Scientist: A phenylalanine on a strand near the end of bacterial translation initiation factor IF-1 offers an aromatic ring in a site rich in arginine and lysine. Our binder for this site is an 80-residue minibinder.

The target sequence is MANNPLTEANGVVTEALPNTQFRVKLEDGREILAHLGGKMRLYHIKVMPGDNVRLQLSPYDDKGRITFRLK

The starting binder sequence is SEEEELLDELNPRYVAMMLKEAYQLLKKGVISLEELREQLAWFRDEAKRMLKEEPEEFKAAMAETGLSDEDWAEIFALLD

Modelled complex:
């Protein structure tokens, strides 16, 4: 189980970047690069700086996939 | 790639996991029911399709989450 897709984190979006990427500050203090998950893009769920988000984190680098927009 | 990511999101285990996670976020109060319904419409529809077309595989995925039958009944009721 070297790669667990259930590695999740919460964070706040700090910056919107080109190509539907975002900078997200995690609860543990890390700031990572993230992209919207496929279904979020398909259903046009918008994310903006200041939004709280749920993410799935890559085990190989400091990158993530945004899975939910939170309140 | 984007195509590979979308294919991964069609997996019964992933769909069940996403519904469980959304349910837990709702119980913690960090997402509203309105937001949950908007963001989970696709996963709700896929779960209904999977129960109809591959019920044994999807029920196994639901069981792997550790949620009870009562929890699942509540999840589907909330998403209707």
């Amino acid at each position: 189980m070297a790669n667990n897709p259930l590695t999740e984190a919460n964070g706040v979006v700090t910056e919107a970047l080109p190509n539907t990427q975002f900078r997200v500050k995690l609860e543990d203090g890390r700031e990572i690069l993230a992209h919207l998950g496929g279904k979020m893009r398909l259903y046009h769920i918008k994310v903006m700086p200041g939004d709280n988000v749920r993410l799935q984190l890559s085990p190989y680098d400091d990158k993530g996939r945004i899975t939910f927009r939170l309140k | 790639s984007e195509e590979e990511e979308l294919l991964d999101e069609l997996n019964p285990r992933y769909v069940a996991m996403m519904l469980k996670e959304a349910y837990q976020l709702l119980k913690k109060g960090v997402i509203s029911l309105e937001e949950l319904r908007e963001q989970l419409a696709w996963f709700r529809d896929e779960a209904k399709r999977m129960l109809k077309e591959e019920p044994e595989e999807f029920k196994a995925a639901m069981a792997e989450t550790g949620l009870s039958d009562e929890d699942w009944a509540e999840i589907f009721a909330l998403l209707d």

Colleague: All the structures and binding effects here come from computation, and none is an experimental result. Each candidate is compared with the working design, initially the starting binder, and its substitutions carry forward only if it is predicted to do better.

Scientist: What happens with M18S+Q39Y in the binder?

Colleague: That candidate is expected to be a much weaker binder. M18, on helix 1, rests against target T67 and F68, while Q39, on helix 2, meets target I45 and R69 and hydrogen-bonds to the R69 backbone. Serine may leave a gap and tyrosine may crowd its neighbours, but no reliable pose emerges.

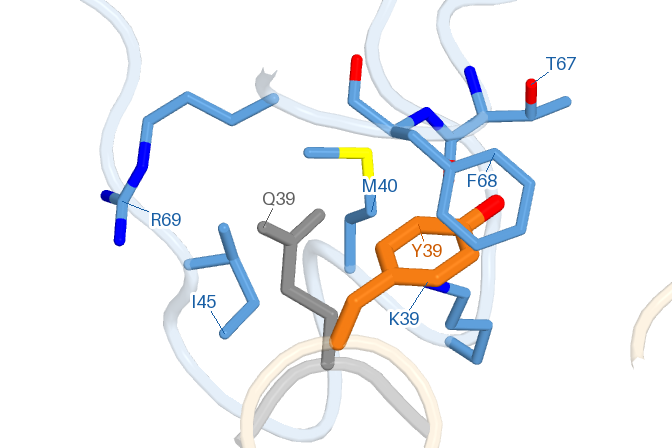
Q39Y is overlaid on the earlier pose near target I45, F68 and R69, with the old side chain gray, the new one orange and target residues blue. Here and below, any dashes link polar atoms that lie close in one sampled model; only those that persist from model to model count as bonds in the text.

Scientist: And Q39N alone?

Colleague: Expect a much weaker binder, with no dependable placement. Asparagine keeps the amide but is a carbon shorter, so reaching the target's R69 backbone probably takes glutamine's length.

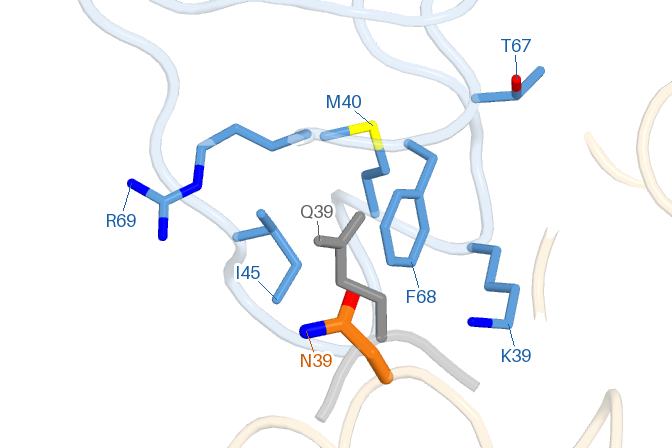
Q39N is shown with target I45, F68 and R69.

Scientist: How does L25W+E38Y fare?

Colleague: It is expected to be a far weaker binder. L25 lies against target R54 and F68, and E38 touches target I45 and forms a salt bridge with R69. The bulky rings may fit poorly, and the charge pair is forfeited, though the new arrangement is uncertain.

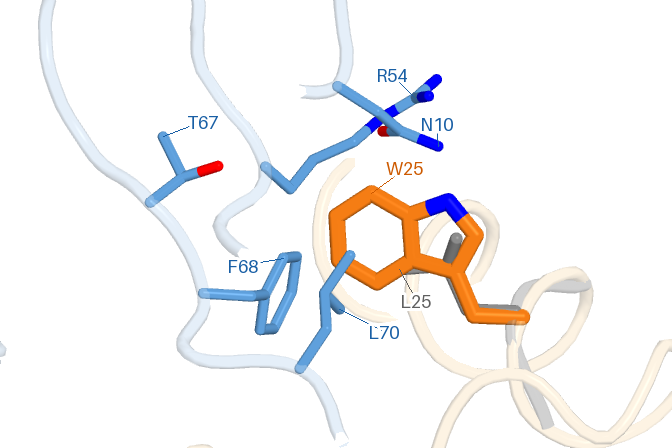
L25W is overlaid on the earlier pose beside target R54, F68 and L70.

Scientist: What about E21S?

Colleague: A weaker binder is expected. E21 packs against target E8 and F68 and pairs with R54. Serine removes the like charge near target E8, but presumably gives up useful packing too. Its pose is unresolved.

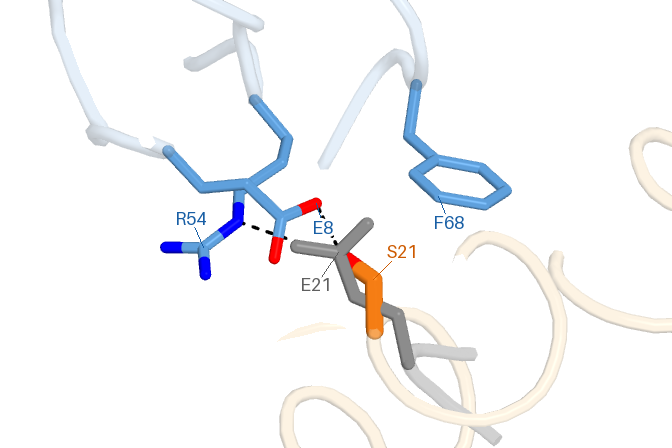
E21S appears with target E8, R54 and F68.

Scientist: What does Q39V+F43Y do?

Colleague: The expected result is a much weaker binder, without a trustworthy pose. Valine's side chain cannot hydrogen-bond to the target's R69 backbone. F43 leans on target K39, but the effect of adding a hydroxyl there cannot be separated out.

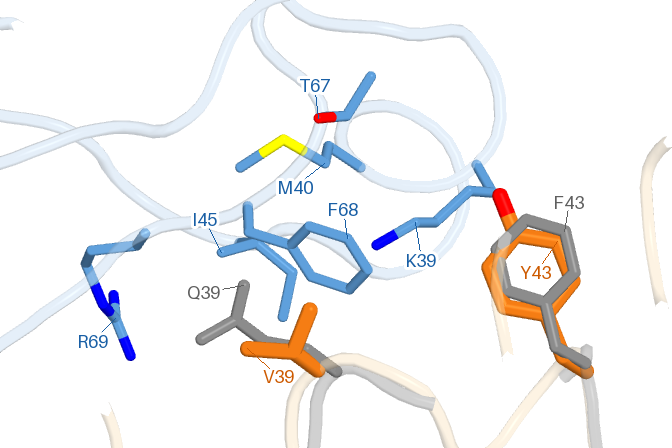
Q39V+F43Y is overlaid on the earlier pose near target K39, I45 and R69.

Scientist: And E2Y+M18W?

Colleague: This pair is expected to make a weaker binder. Tyrosine cannot keep E2's salt bridge to target R41, and tryptophan may be too large where M18 meets target T67 and F68. The new contacts are unclear.

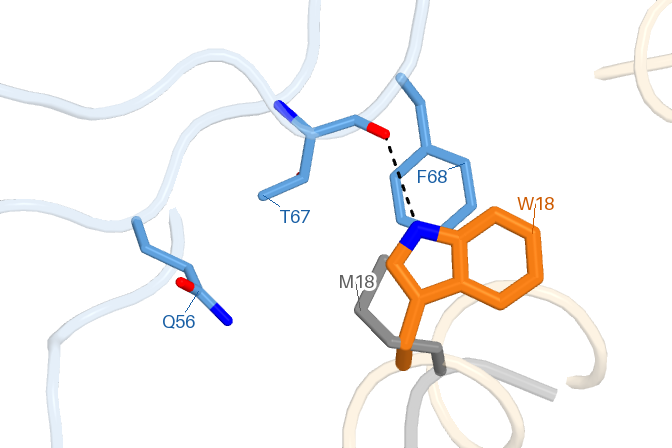
M18W is drawn beside target Q56, T67 and F68.

Scientist: What comes of V30M?

Colleague: It is expected to be a stronger binder and becomes the working design. This loop position keeps its backbone-to-backbone hydrogen bond with target K71, while binder L25 gains packing against target L70. The benefit may therefore be indirect, through how the loop and helix settle.

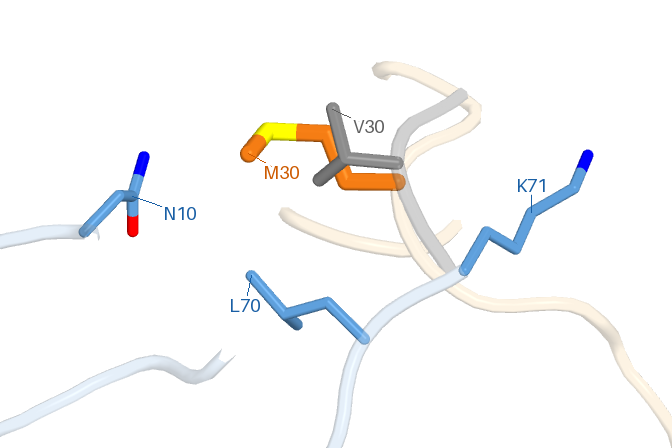
V30M is shown near target L70 and K71.

Scientist: How about A22W+Q39L?

Colleague: A much weaker binder is the expectation. A22 sits against target F68, where tryptophan may lack room, and leucine has no amide for the target's R69 backbone. There is no reliable pose to check either idea against.

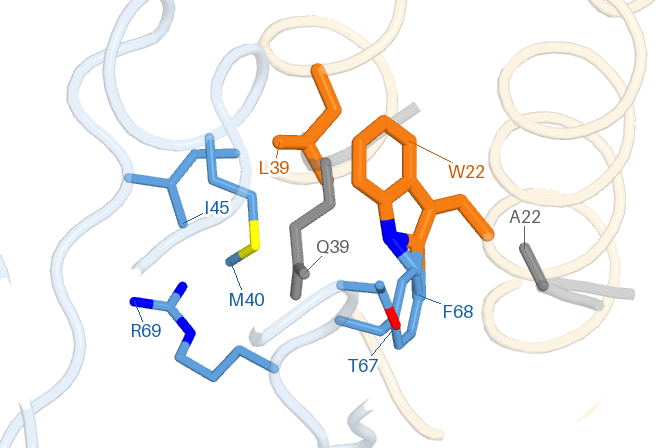
A22W+Q39L appears with target I45, F68 and R69.

Scientist: And E5R+L25K?

Colleague: That is expected to be a far weaker binder, of uncertain placement. E5 hydrogen-bonds to target H35 and pairs with R41 and R65, while L25 covers target R54, F68 and L70. Both substitutions bring positive charge toward arginines, which suggests repulsion.

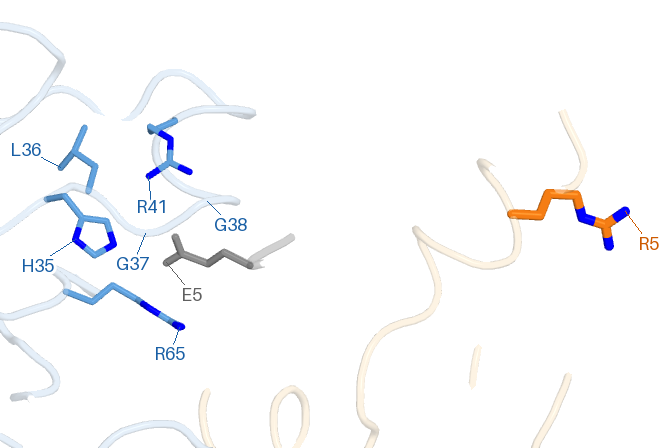
E5R is overlaid on the earlier pose near target H35, R41 and R65.

Scientist: What about D8V+L25K?

Colleague: Again, expect a much weaker binder with no settled pose. D8 has no consistent target contact, so suspicion falls on lysine replacing leucine against target F68 and L70, although L25K is not isolated.

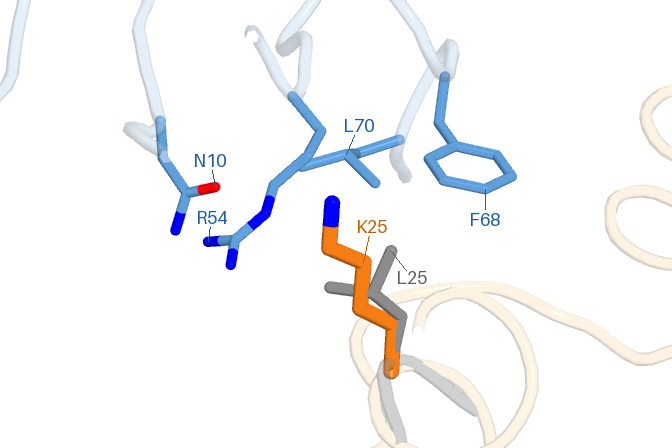
L25K is overlaid on the earlier pose beside target R54, F68 and L70.

Scientist: Where does L10N+Y14F land?

Colleague: It is expected to be a stronger binder, and both substitutions carry forward. Binder position 10 goes from no steady contact to grazing target K39. Y14 touches target Q56 and hydrogen-bonds to R65, whereas F14 packs against R65. An aromatic face suits arginine, but either substitution could supply the gain.

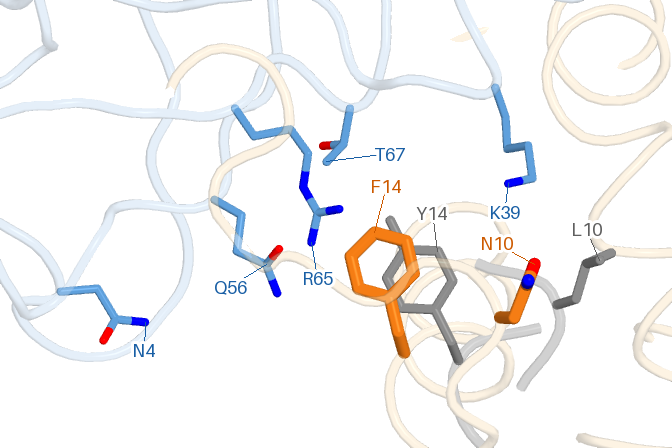
L10N+Y14F is drawn with target K39, Q56 and R65.

Scientist: What follows from F14V+F43M?

Colleague: The candidate is expected to be a much weaker binder. V14 loses target R65, M43 meets target F68 instead of K39, and binder L40 lets go of that ring. New contacts, including a salt bridge from binder E46 to target K39, apparently cannot replace the aromatic packing.

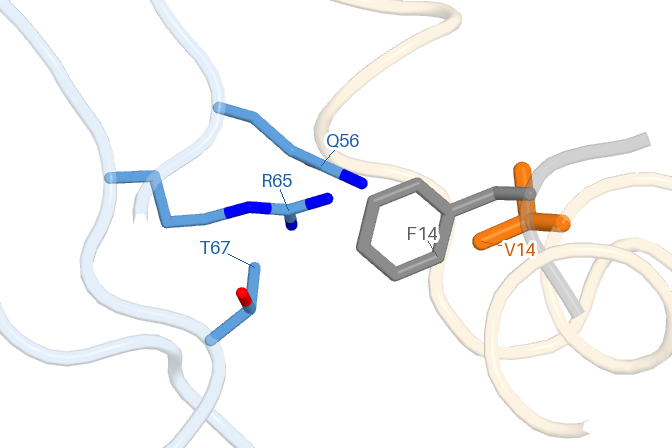
F14V is shown beside target Q56, R65 and T67.

Scientist: And E35F+L40A?

Colleague: A far weaker binder is expected. F35 trades a salt bridge with target R69 for packing against R69 and L70, while A40 no longer reaches target F68. Nonpolar contact added nearby may be a poor replacement for leucine against that ring.

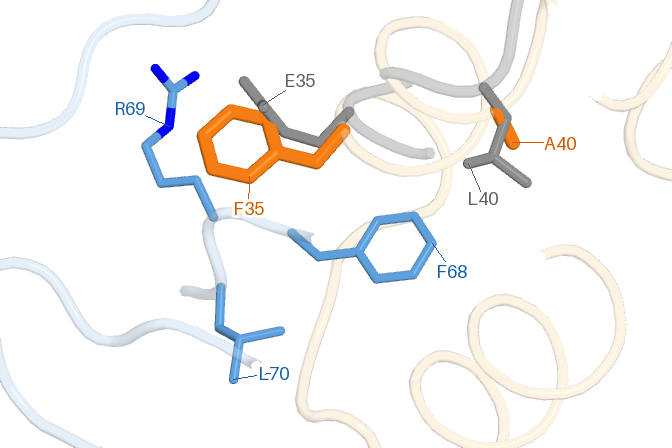
E35F+L40A appears with target F68, R69 and L70.

Scientist: How does E2I+G29N compare?

Colleague: Predicted binding is about the same, so the working design stays. I2 rests on target R41, where E2 by now has no steady contact, and N29 turns a glancing touch on target K71 into a hydrogen bond. These added contacts bring no evident net benefit.

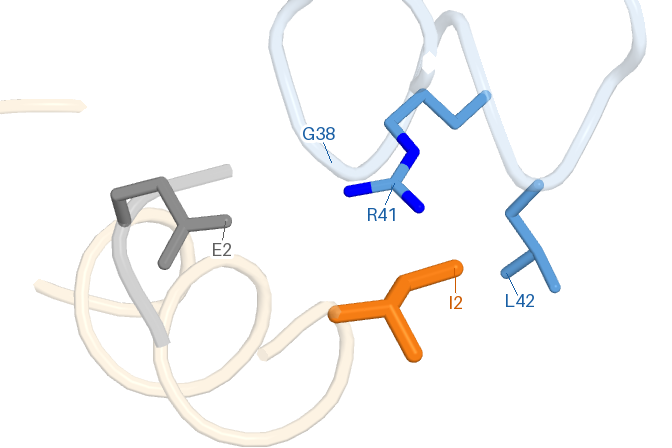
E2I is shown near target G38, R41 and L42, with the old binder overlaid on the new pose.

Scientist: What about E5D+F14N?

Colleague: Expect a weaker binder. Where E5 now just touches target H35, D5 hydrogen-bonds to it and pairs with target R41 and R65. However, N14 gives up the ring's packing on that R65 and only grazes target Q56, and binder E9 loses its salt bridge to the same arginine. Those losses seem to dominate.

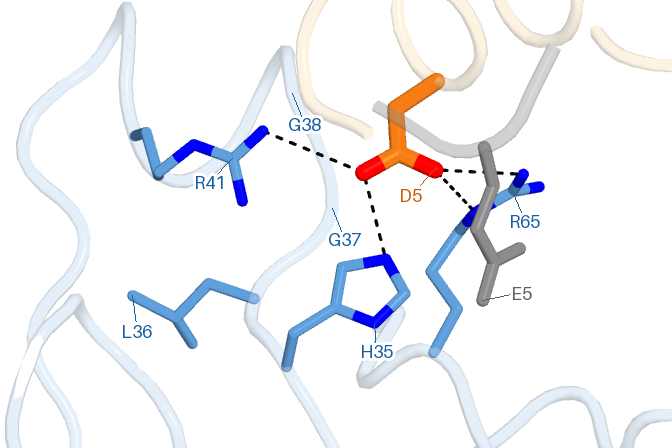
E5D is shown near target H35, R41 and R65, with the old binder overlaid on the new pose.

Scientist: And A22G+E35D?

Colleague: This is expected to be a stronger binder, and it becomes the working design. Position 22's packing on target F68 and position 35's salt bridge to target R69 both fade to light touches, while binder L36 gains contact with F68. Smaller side chains may let the ring settle between the helices, though neither substitution can take sole credit.

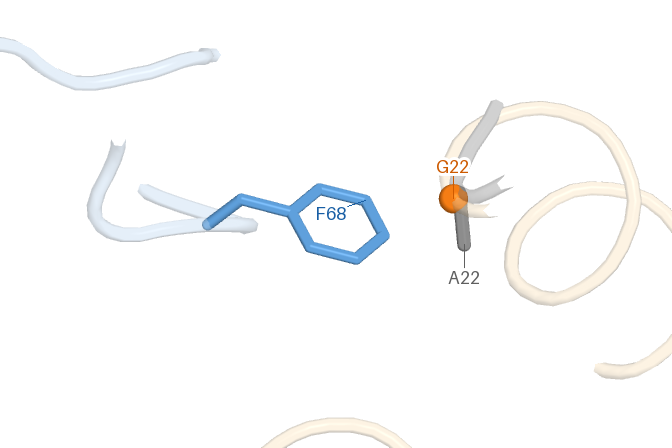
A22G is drawn beside target F68.

Scientist: What does I31D+W42V give?

Colleague: It is expected to give a much weaker binder. I31 only brushes the target, whereas D31 meets target L70 and hydrogen-bonds to the K71 backbone. Yet binder M30 loses its bond to that backbone, and binder E21 and L25 lose packing on target F68 and R54, respectively. V42 still meets target K39 and Y43, probably covering less than tryptophan does.

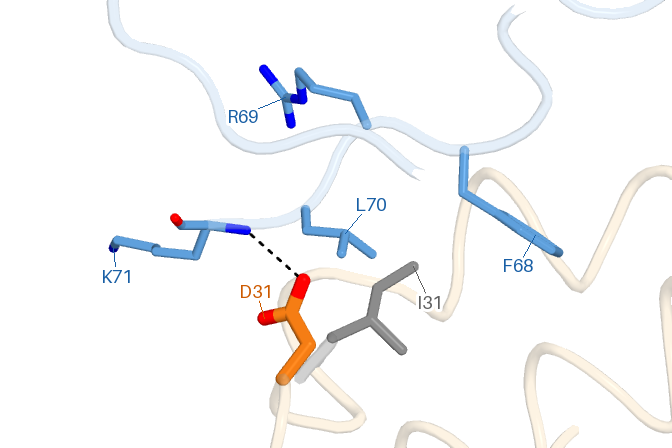
I31D appears with target F68, R69, L70 and K71.

Scientist: How about E21I?

Colleague: An equally strong binder is expected, more or less, and E21 stays. Isoleucine packs against target E8, R54 and F68, shedding both the salt bridge and the nearby like charge. Set beside E21S, this suggests that filling the space matters more than carrying a charge.

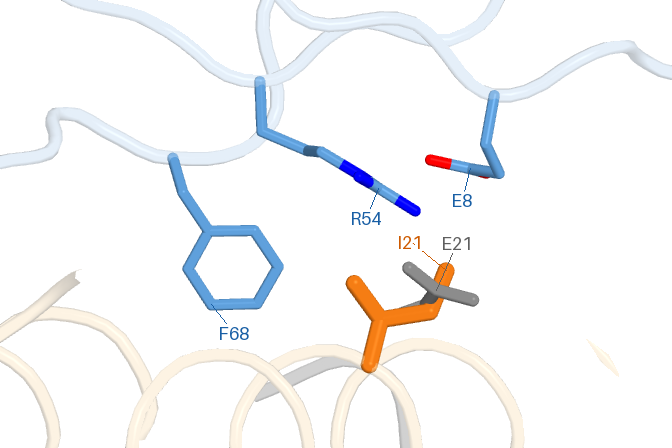
E21I is shown with target E8, R54 and F68.

Scientist: And I31R+F43I?

Colleague: That candidate is expected to be a far weaker binder. I31 lies lightly against target F68, R69 and K71, where arginine may be repelled, and isoleucine removes the ring that rests on target K39. The pose is too uncertain to say more.

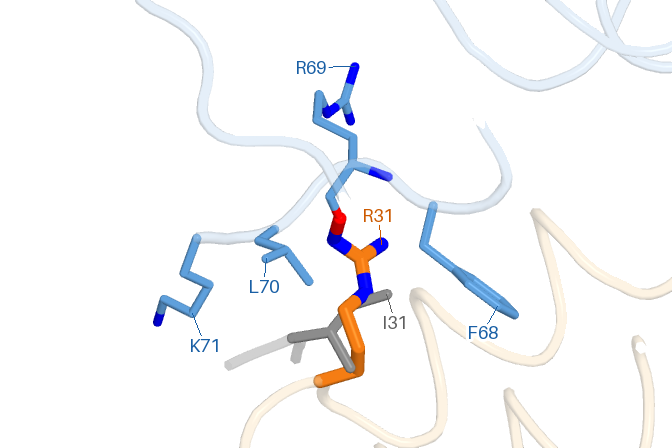
I31R is drawn near target F68, R69 and K71.

Scientist: Which design comes out best overall?

Colleague: The one carrying L10N+Y14F+A22G+V30M+E35D, which is expected to be a much stronger binder than the start. Its interface is confidently modelled and includes a hydrogen bond from binder N10 to target K39.

Its sequence is SEEEELLDENNPRFVAMMLKEGYQLLKKGMISLEDLREQLAWFRDEAKRMLKEEPEEFKAAMAETGLSDEDWAEIFALLD

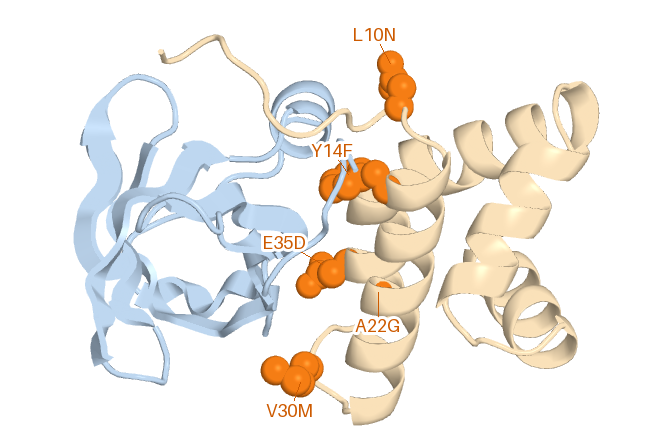
The whole final complex shows the target in pale blue, the binder in pale orange and side chains that differ from the start as orange spheres.

Scientist: So what does this target want from a binder?

Colleague: The predictions favor a nonpolar cradle for target F68, built from binder M18, L25, L36 and L40, with a small residue at 22 and a side chain at 21 large enough to pack. They favor glutamine at binder position 39 for the target's R69 backbone, and methionine over valine at 30, whose backbone bonds to target K71.

Around that core, they favor binder aromatics, with F14 against target R65, W42 against target K39 and Y43, and F43 against that same lysine. Binder E9 adds a salt bridge to target R65 and hydrogen bonds to the backbone of target G38 and K39.

The clearest things to avoid in the binder are shortening Q39 and cutting position 21 down to serine. Evidence from paired substitutions, which is less certain, also argues against crowding or hollowing out the cradle, removing the aromatic rings, or placing positive charge at 5, 25 or 31, facing the target's arginines.